The target is an HPr family phosphocarrier protein from Entomospira.

Target sequence: MVHEKVTIIDPIGLHARPTSILVNEAKKYESKMTIRYGEKEASLVAMLKVLALAVAEGAEVEISAEGSDEEDALKGVIAVMKSNNLI

Starting nanobody, numbered sequentially along the chain: QVQLVESGGGLVQAGGSLRLSCAASGSNFSTDFYGWYRQAPGKQRELVAAIDSDGDTAYADSVKGRFTISRDNAKNTVYLQMNSLKPGDTAVYYCNLLESSRGYHDDYWGQGTQVTVSS

A model of the two together, with the target as the first chain:
Amino acid sequence: MVHEKVTIIDPIGLHARPTSILVNEAKKYESKMTIRYGEKEASLVAMLKVLALAVAEGAEVEISAEGSDEEDALKGVIAVMKSNNLI
Amino acid sequence: QVQLVESGGGLVQAGGSLRLSCAASGSNFSTDFYGWYRQAPGKQRELVAAIDSDGDTAYADSVKGRFTISRDNAKNTVYLQMNSLKPGDTAVYYCNLLESSRGYHDDYWGQGTQVTVSS
Repeated sequence: MVHEKVTIIDPIGLHARPTSILVNEAKKYESKMTIRYGEKEASLVAMLKVLALAVAEGAEVEISAEGSDEEDALKGVIAVMKSNNLI
Repeated sequence: QVQLVESGGGLVQAGGSLRLSCAASGSNFSTDFYGWYRQAPGKQRELVAAIDSDGDTAYADSVKGRFTISRDNAKNTVYLQMNSLKPGDTAVYYCNLLESSRGYHDDYWGQGTQVTVSS
């Protein structure tokens, strides 16, 4: 399992657009991917559950991947977050 | 293109109920995901409730058990039933297109509808 903590800088947080970007990228990989915010977590393939985390601007979250392609999965999701100015 | 028009807001006493409506046009409504957000003065806009094309729902913890999101595909309309309202629910409520079959379009917000809950 690999993981990385990131801080959300989008002014509205993980609203519909940023959440869709994460979910669509996570679906490309075989690894199980999760996002953790405080005591809550959600699968990165479950868009409504990620939205329900209510991640705001400035929130620290942890992205995790576990599986055969876990390093590529984490790298890919983090890259998409950076290129879309989410972190 | 896609237009979302919120209605049903107003002034209500604490403990009361309101039903908000979001009329959608220009979208493929039956396959789209919708959400309700709210924004109080000086606060960030926050998710209240969301519904997918299959009718599965998610809610913010602050409204769970009191608010119900629903959809009527025949009327291209999303509803938010708000029960047991509290002064802390006072905000402008916005409907949002969360996911579209034609691509992602979270720039589709209406003007919002004001909900004011008096103590």

All structures and binding outcomes here are predictions from modeled complexes, not measurements.

Trial 1 makes N96->Q and D107->E in CDR3 of the starting binder, which has no reliable pose from which to read contacts. When the pair is modeled, the complex is greatly stabilized. E107 hydrogen-bonds to target H15 and rests against R17, while Q96 grazes target H15, A16 and R17. The longer glutamate may reach a basic patch that aspartate cannot, though the two mutations are not separated. This variant becomes the reference, the best design so far and the base for new mutations.

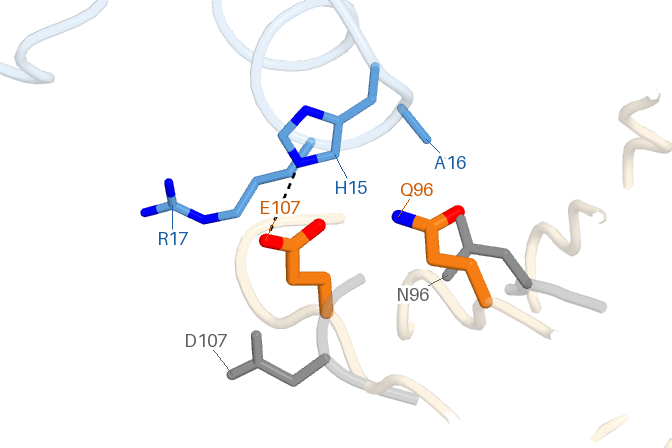
D107->E and N96->Q beside target H15, A16 and R17, with old side chains gray, new ones orange and target residues blue. Only one of the repeated predictions is pictured each time, with dashes for its possible hydrogen bonds; the text goes by what most predictions agree on, which may be fewer bonds.

Trial 2 combines D56->F in CDR2 with L98->I and Y104->W in CDR3. D56 brushes target L48, L98 packs against target A16 and R17, and the Y104 backbone hydrogen-bonds to target S20. Following these mutations, the binder is predicted to bind far more weakly. No dependable pose remains, so contacts cannot identify the cause. Added aromatic bulk or altered branching at 98 may spoil the fit.

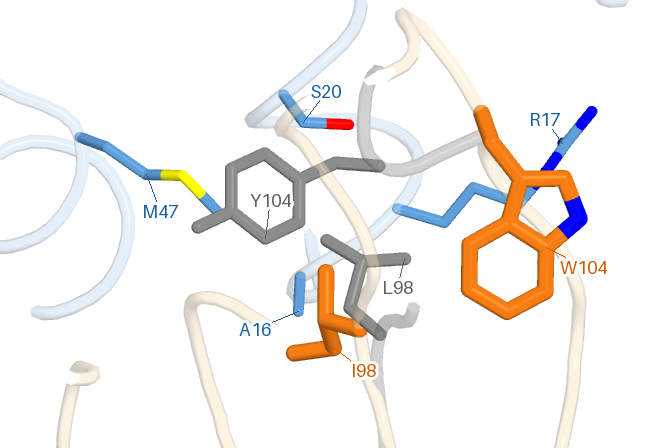
L98->I and Y104->W laid onto the earlier pose, near target A16, R17, S20 and M47.

Trial 3 introduces F33->K in CDR1, with Q96->K and G103->L. F33 lies against target A16, M47, L48 and L51, Q96 skims target H15 through R17, and the G103 backbone bonds to target N24. Per the model, the set probably lowers affinity. K33 keeps only target M47, K96 grazes A16, and L103 has no stable partner. The binder shifts toward target L48 and K49, and its framework Y37 loses target I12, H15 and A16. Lysines plausibly suit neither the hydrophobic patch nor the neighborhood of target R17.

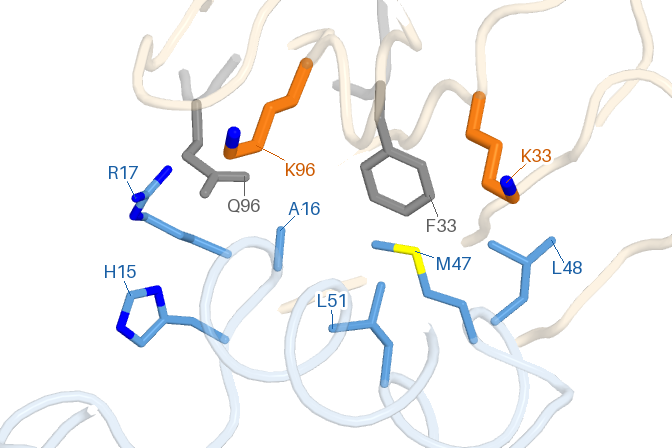
F33->K and Q96->K with target H15, A16, R17, M47, L48 and L51.

Trial 4 tries F33->L, S100->R and H105->F. F33 covers the hydrophobic patch, S100 has no lasting contact, and the H105 backbone bonds to target R17. Relative to the reference, the variant improves predicted binding, and all three mutations carry forward. L33 touches the same patch more lightly, and R100 finds no partner. F105 keeps the backbone bond and adds packing against target S20, while E107 gains a bond to the target A16 backbone. These gains may outweigh the backbone bonds lost by binder G103 and Y104.

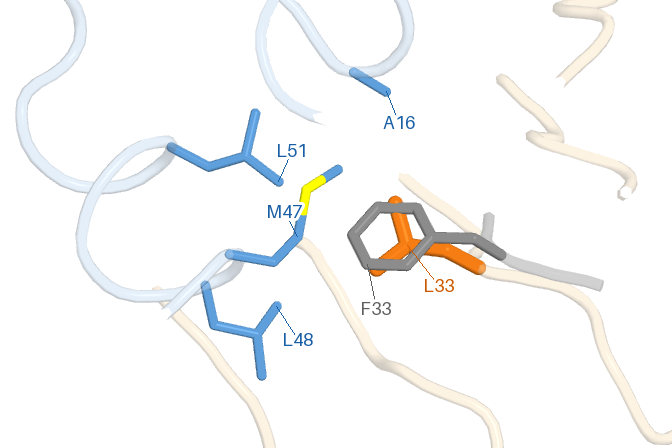
F33->L against target A16, M47, L48 and L51.

Trial 5 evaluates L33->Y, A58->S and Y59->W. L33 lightly touches target A16, M47, L48 and L51, while in CDR2, A58 sits against target L48 and Y59 grazes A52. Predicted verdict: a large loss. Y33 packs against target M47 and L48, S58 adds a bond to the L48 backbone, and W59 still just reaches A52. However, binder F105 loses its bond to target R17, and E107 its bond to A16, suggesting that the new residues fit at the expense of CDR3 placement.

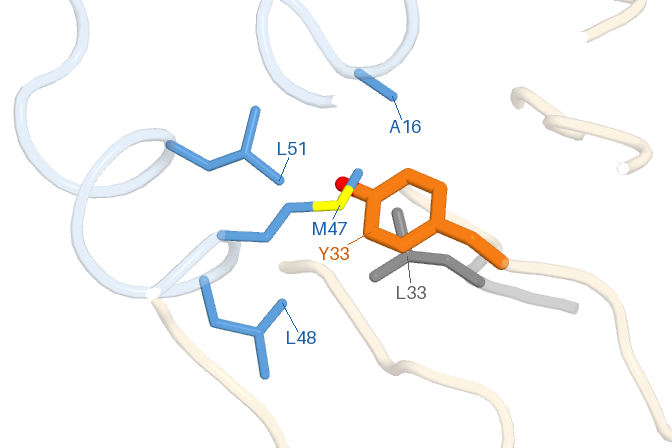
L33->Y beside target A16, M47, L48 and L51.

Trial 6 turns to L33->Q, G103->Y and E107->M. L33 skims the hydrophobic patch, G103 brushes target N24, and E107 bonds to target H15 and the backbone of A16 and R17. The combination badly hurts predicted binding, and the model cannot place the binder with confidence. Methionine cannot reproduce the carboxylate's hydrogen bonds, a likely cost, although the other mutations may contribute.

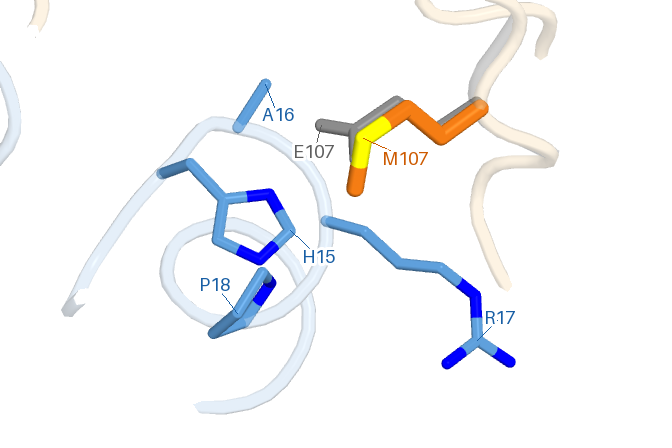
E107->M laid onto the earlier pose, near target H15, A16, R17 and P18.

Trial 7 makes A50->P and D52->S in CDR2. A50 grazes target L48 and L51, and D52 leans on L48. When these are modeled, the complex is destabilized. P50 sits more closely against both leucines, but S52 hardly reaches L48. Proline may strain the binder's strand, or the shorter serine may give up useful packing.

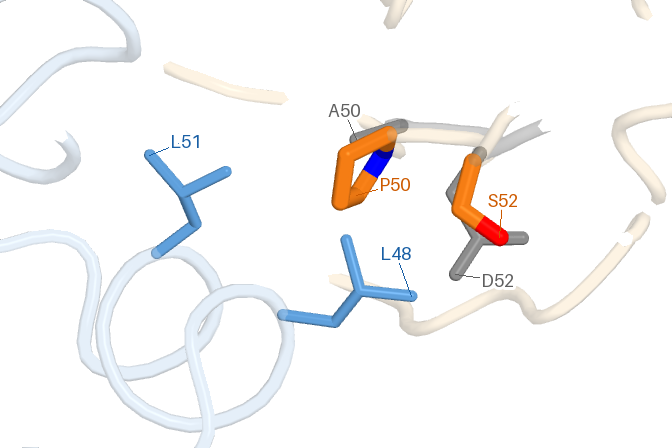
A50->P and D52->S beside target L48 and L51.

Trial 8 combines T31->R, L33->V and D106->Y. Only L33 has a consistent contact, its light touch on the hydrophobic patch. Following these mutations, the binder is expected to bind about as strongly as before, and the reference stays. V33 packs against target M47, while R31 and Y106 remain unengaged. Binder E107 loses its bonds to the target A16 and R17 backbone, so that loss can apparently be tolerated or offset.

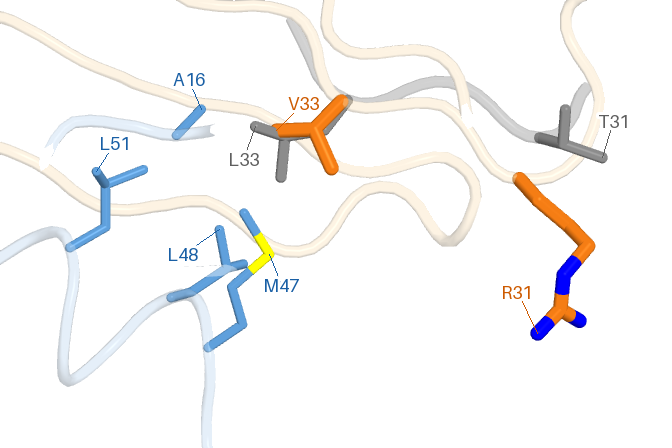
L33->V and T31->R with target A16, M47, L48 and L51.

Trial 9 introduces A50->I, Y59->N and F105->Q. A50 skims target L48 and L51, Y59 skims A52, and F105 packs against target S20 while its backbone bonds to R17. Per the model, the set probably lowers affinity sharply. There is no trustworthy pose to inspect. Crowding at 50 and removal of the ring at 105 are both possible causes.

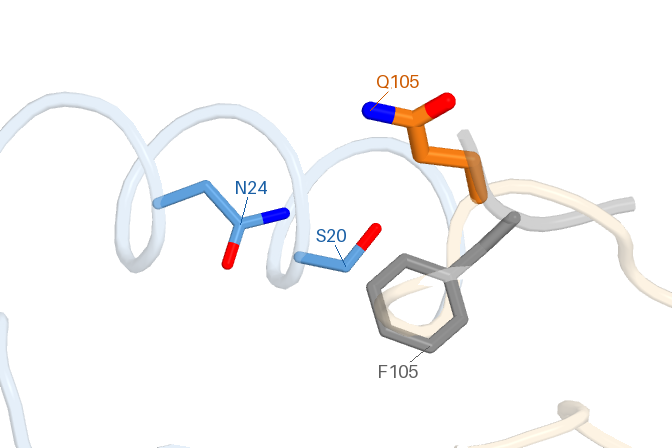
F105->Q near target S20 and N24.

Trial 10 tries Q96->N, S101->L and Y104->E. Q96 just reaches target A16, and the other two have no persistent contact. The variant's computed effect on binding is to improve it, and it becomes the reference. N96 still grazes A16, and L101 and E104 stay unengaged, so their own contacts do not explain the gain. CDR3 may settle differently, since in this design R100 bonds to target N24 and F105 also packs there. Restoring N96 also suggests that glutamine was not essential to the gain in trial 1.

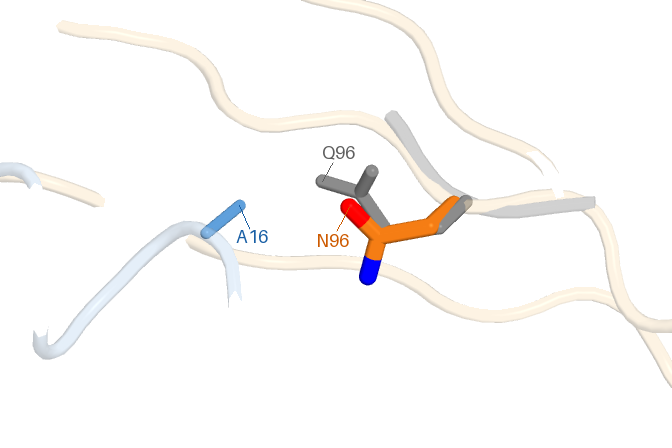
Q96->N beside target A16.

Trial 11 evaluates L33->I, F105->H and E107->Q. L33 brushes the hydrophobic patch, F105 rests on target S20 and N24, and E107 bonds to target H15, A16 and R17. Modeled verdict: a large loss. I33 packs against target M47, and H105 adds hydrogen bonds to S20 and N24. Q107 keeps the bonds to target H15 and R17 but drops A16. Removing the negative charge beside R17 may matter, and the new hydrogen bonds do not rescue the variant.

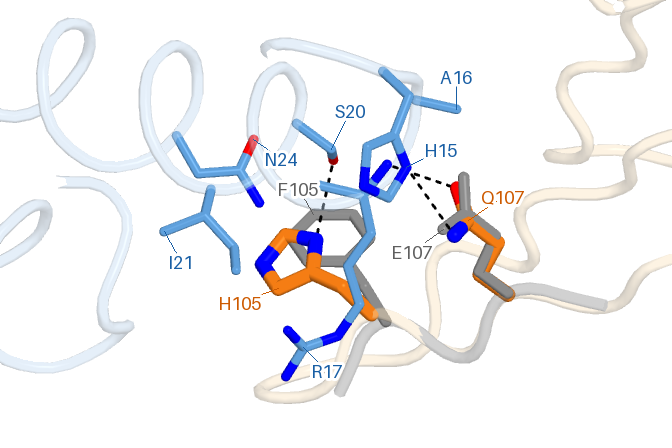
F105->H and E107->Q with target H15, A16, R17, S20, I21 and N24.

Trial 12 takes up L33->Y, L98->V and R100->P. L33 skims the hydrophobic patch, L98 lies against target A16 and R17, and R100 bonds to target N24. Together they severely hurt predicted binding. Y33 contacts only target M47, V98 keeps both partners, P100 loses N24, and binder E107 loses its bond to A16. Proline may distort CDR3, and tyrosine at 33 has now appeared in two large losses, though never alone.

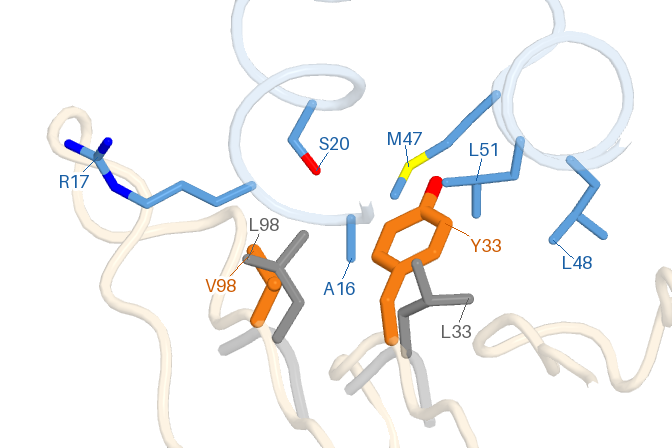
L98->V and L33->Y with target A16, R17, S20, M47, L48 and L51.

Trial 13 makes T31->R and S53->P, at positions with no regular target contact. When they are modeled, the complex is essentially unaffected, and neither is kept. The new side chains also stay clear of the target, which probably explains the tolerance.

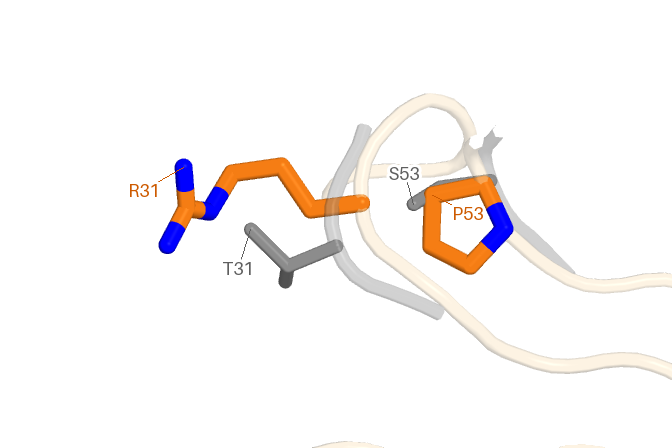
T31->R and S53->P, with no target residue close enough to draw.

Trial 14 combines L33->S, L98->I and E107->L. L33 lightly meets the hydrophobic patch, L98 covers target A16 and R17, and E107 bonds across target H15 through R17. Following these mutations, the binder is predicted to bind much more weakly. S33 and L107 disengage, and I98 moves to target L51. The pose slides toward target L48, K49 and A52, pulling binder Y37 off H15 and A16, and binder R45 off I12. The original trio likely helps hold the binder in register.

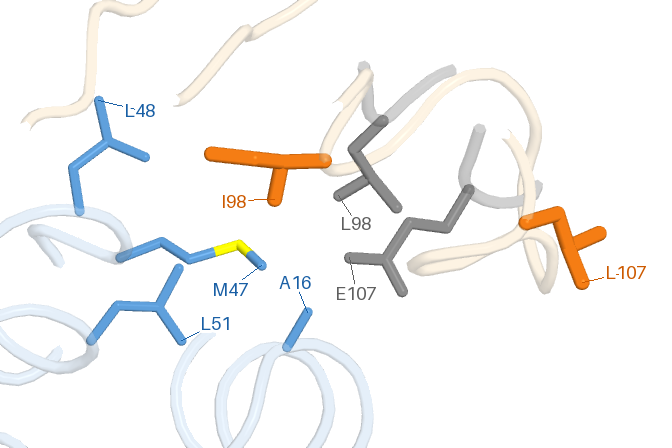
L98->I and E107->L, with the old binder laid onto the new pose near target A16, M47, L48 and L51.

Trial 15 introduces L98->S and F105->K. L98 packs against target A16 and R17, while F105 covers target S20 and N24 and makes a backbone bond to R17. Per the model, the pair probably causes a steep drop in affinity. S98 only grazes A16 and K105 only grazes R17, although binder E107 gains packing against A16. Lost hydrophobic contact is the likely cost, perhaps compounded by placing lysine near the target's arginine.

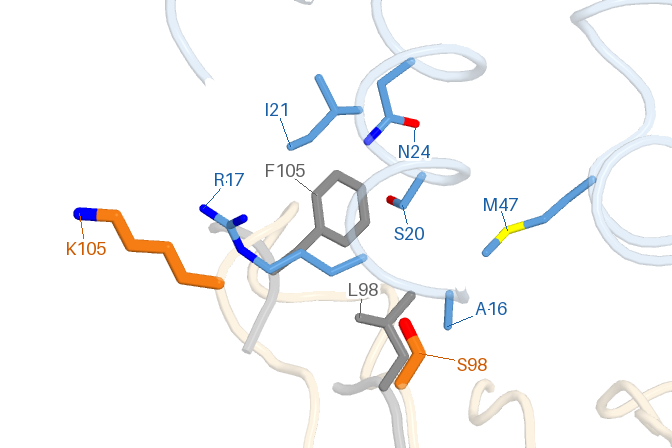
F105->K and L98->S with target A16, R17, S20, I21, N24 and M47.

Trial 16 tries G55->S, T57->S and E99->R. Binder T57 brushes target L48, while G55 and E99 have no stable partners. Relative to the reference, the variant does essentially nothing to predicted binding and is set aside. S57 keeps the light touch and the others remain unengaged, consistent with peripheral positions.

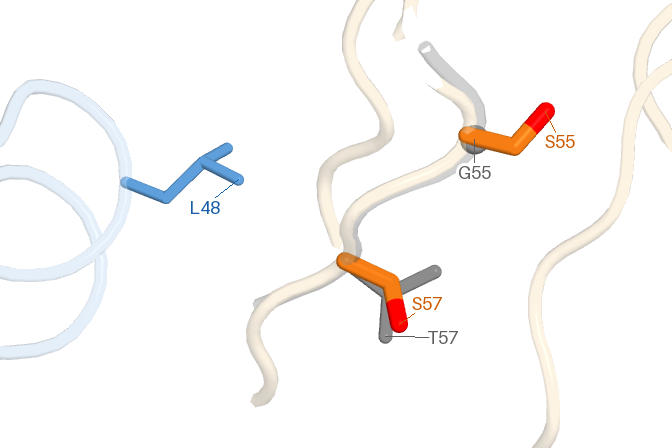
T57->S and G55->S near target L48.

Trial 17 evaluates L33->I, T57->V and Y59->T. The old residues lightly touch the target's hydrophobic patch, L48 and A52, respectively. Computed verdict: a loss. I33 packs against target M47 alone, V57 still grazes L48, and T59 leaves A52, which binder A58 now contacts. These small changes offer no clear explanation, especially since a similar narrowing to M47 is tolerated in trial 8.

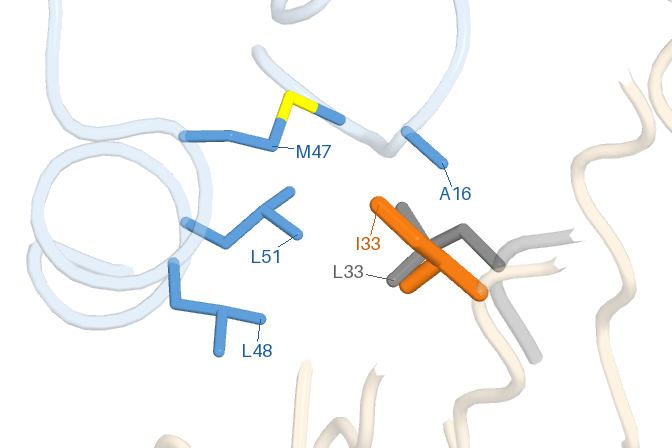
L33->I beside target A16, M47, L48 and L51.

Trial 18 considers D52->E, A58->L and L98->W. D52 and A58 both rest on target L48, and L98 on target A16 and R17. The set hurts modeled binding greatly. E52 keeps L48, L58 spreads over target L48, L51 and A52, and W98 meets target A16, S20 and M47. Meanwhile, binder Y37 and F105 lose their bonds to target A16 and R17, and binder D61 loses its salt bridge to target K40. The larger side chains probably wedge the surfaces apart.

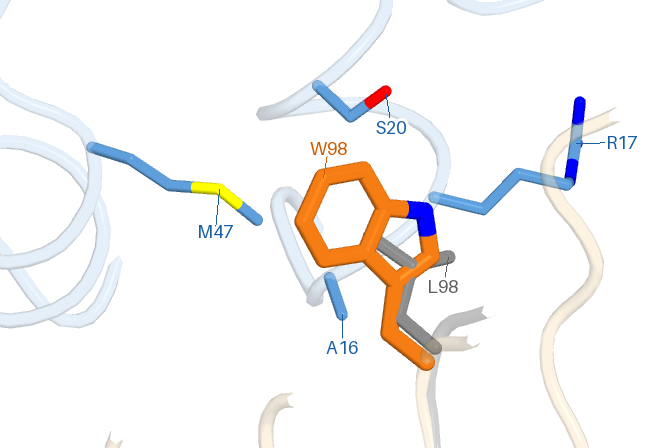
L98->W with target A16, R17, S20 and M47.

Trial 19 makes Y34->L, A58->G and E99->R. A58 packs against target L48, while Y34 and E99 have no sustained contact. When these are modeled, the complex is stabilized, and all three are kept. G58 only brushes L48, and L34 and R99 do not engage the target, so direct contacts leave the gain unexplained. Smaller residues at 34 and 58 might let neighboring side chains settle better. E99->R also appears in the neutral trial 16, but no variant isolates it.

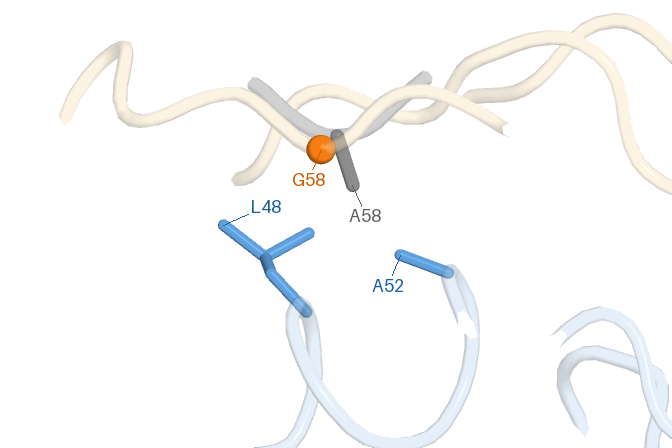
A58->G beside target L48 and A52.

The trial 19 design is the best overall, with a confidently modeled interface and far better predicted binding than the start. It carries F33->L, Y34->L, A58->G, E99->R, S100->R, S101->L, Y104->E, H105->F and D107->E.

Final sequence: QVQLVESGGGLVQAGGSLRLSCAASGSNFSTDLLGWYRQAPGKQRELVAAIDSDGDTGYADSVKGRFTISRDNAKNTVYLQMNSLKPGDTAVYYCNLLRRLRGEFDEYWGQGTQVTVSS

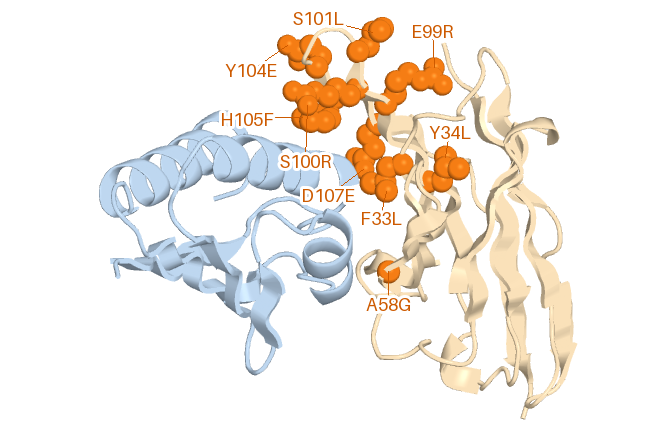
The whole final complex, with the target pale blue, the binder pale orange and side chains that differ from the start as orange spheres.

The predictions favor a binder whose CDR3 grips target H15, A16 and R17 and continues along the adjoining helix. Because mutations come in groups, each positional preference is an inference. Binder position 107 favors glutamate, whose carboxylate can bond to H15 and the backbone at the start of that helix. Position 98 favors leucine against A16 and R17, and every variant replacing it fares much worse. Phenylalanine at 105 covers target S20, I21 and N24 while its backbone bonds to R17, and arginine at 100 reaches N24.

At the target's hydrophobic M47, L48 and L51, the predictions favor modest side chains, with binder L33 on M47, D52 on L48, framework L47 on L51, and small residues at 50 and 58. Valine at 33 appears tolerable. Other framework contacts, though untested by mutation, look worth preserving: binder Y37 with target H15 and A16, R45 with target I12, W109 with target I12 and H15, Q44 with target E57, and the D61 salt bridge to target K40.

The predictions disfavor sets that remove the charge at 107, put polar residues at 33 or 105, place proline at 50 or 100, or add bulk at 58 and 98. Extra local contacts are a poor trade in these models when they pull binder Y37 and CDR3 away from target H15, A16 and R17.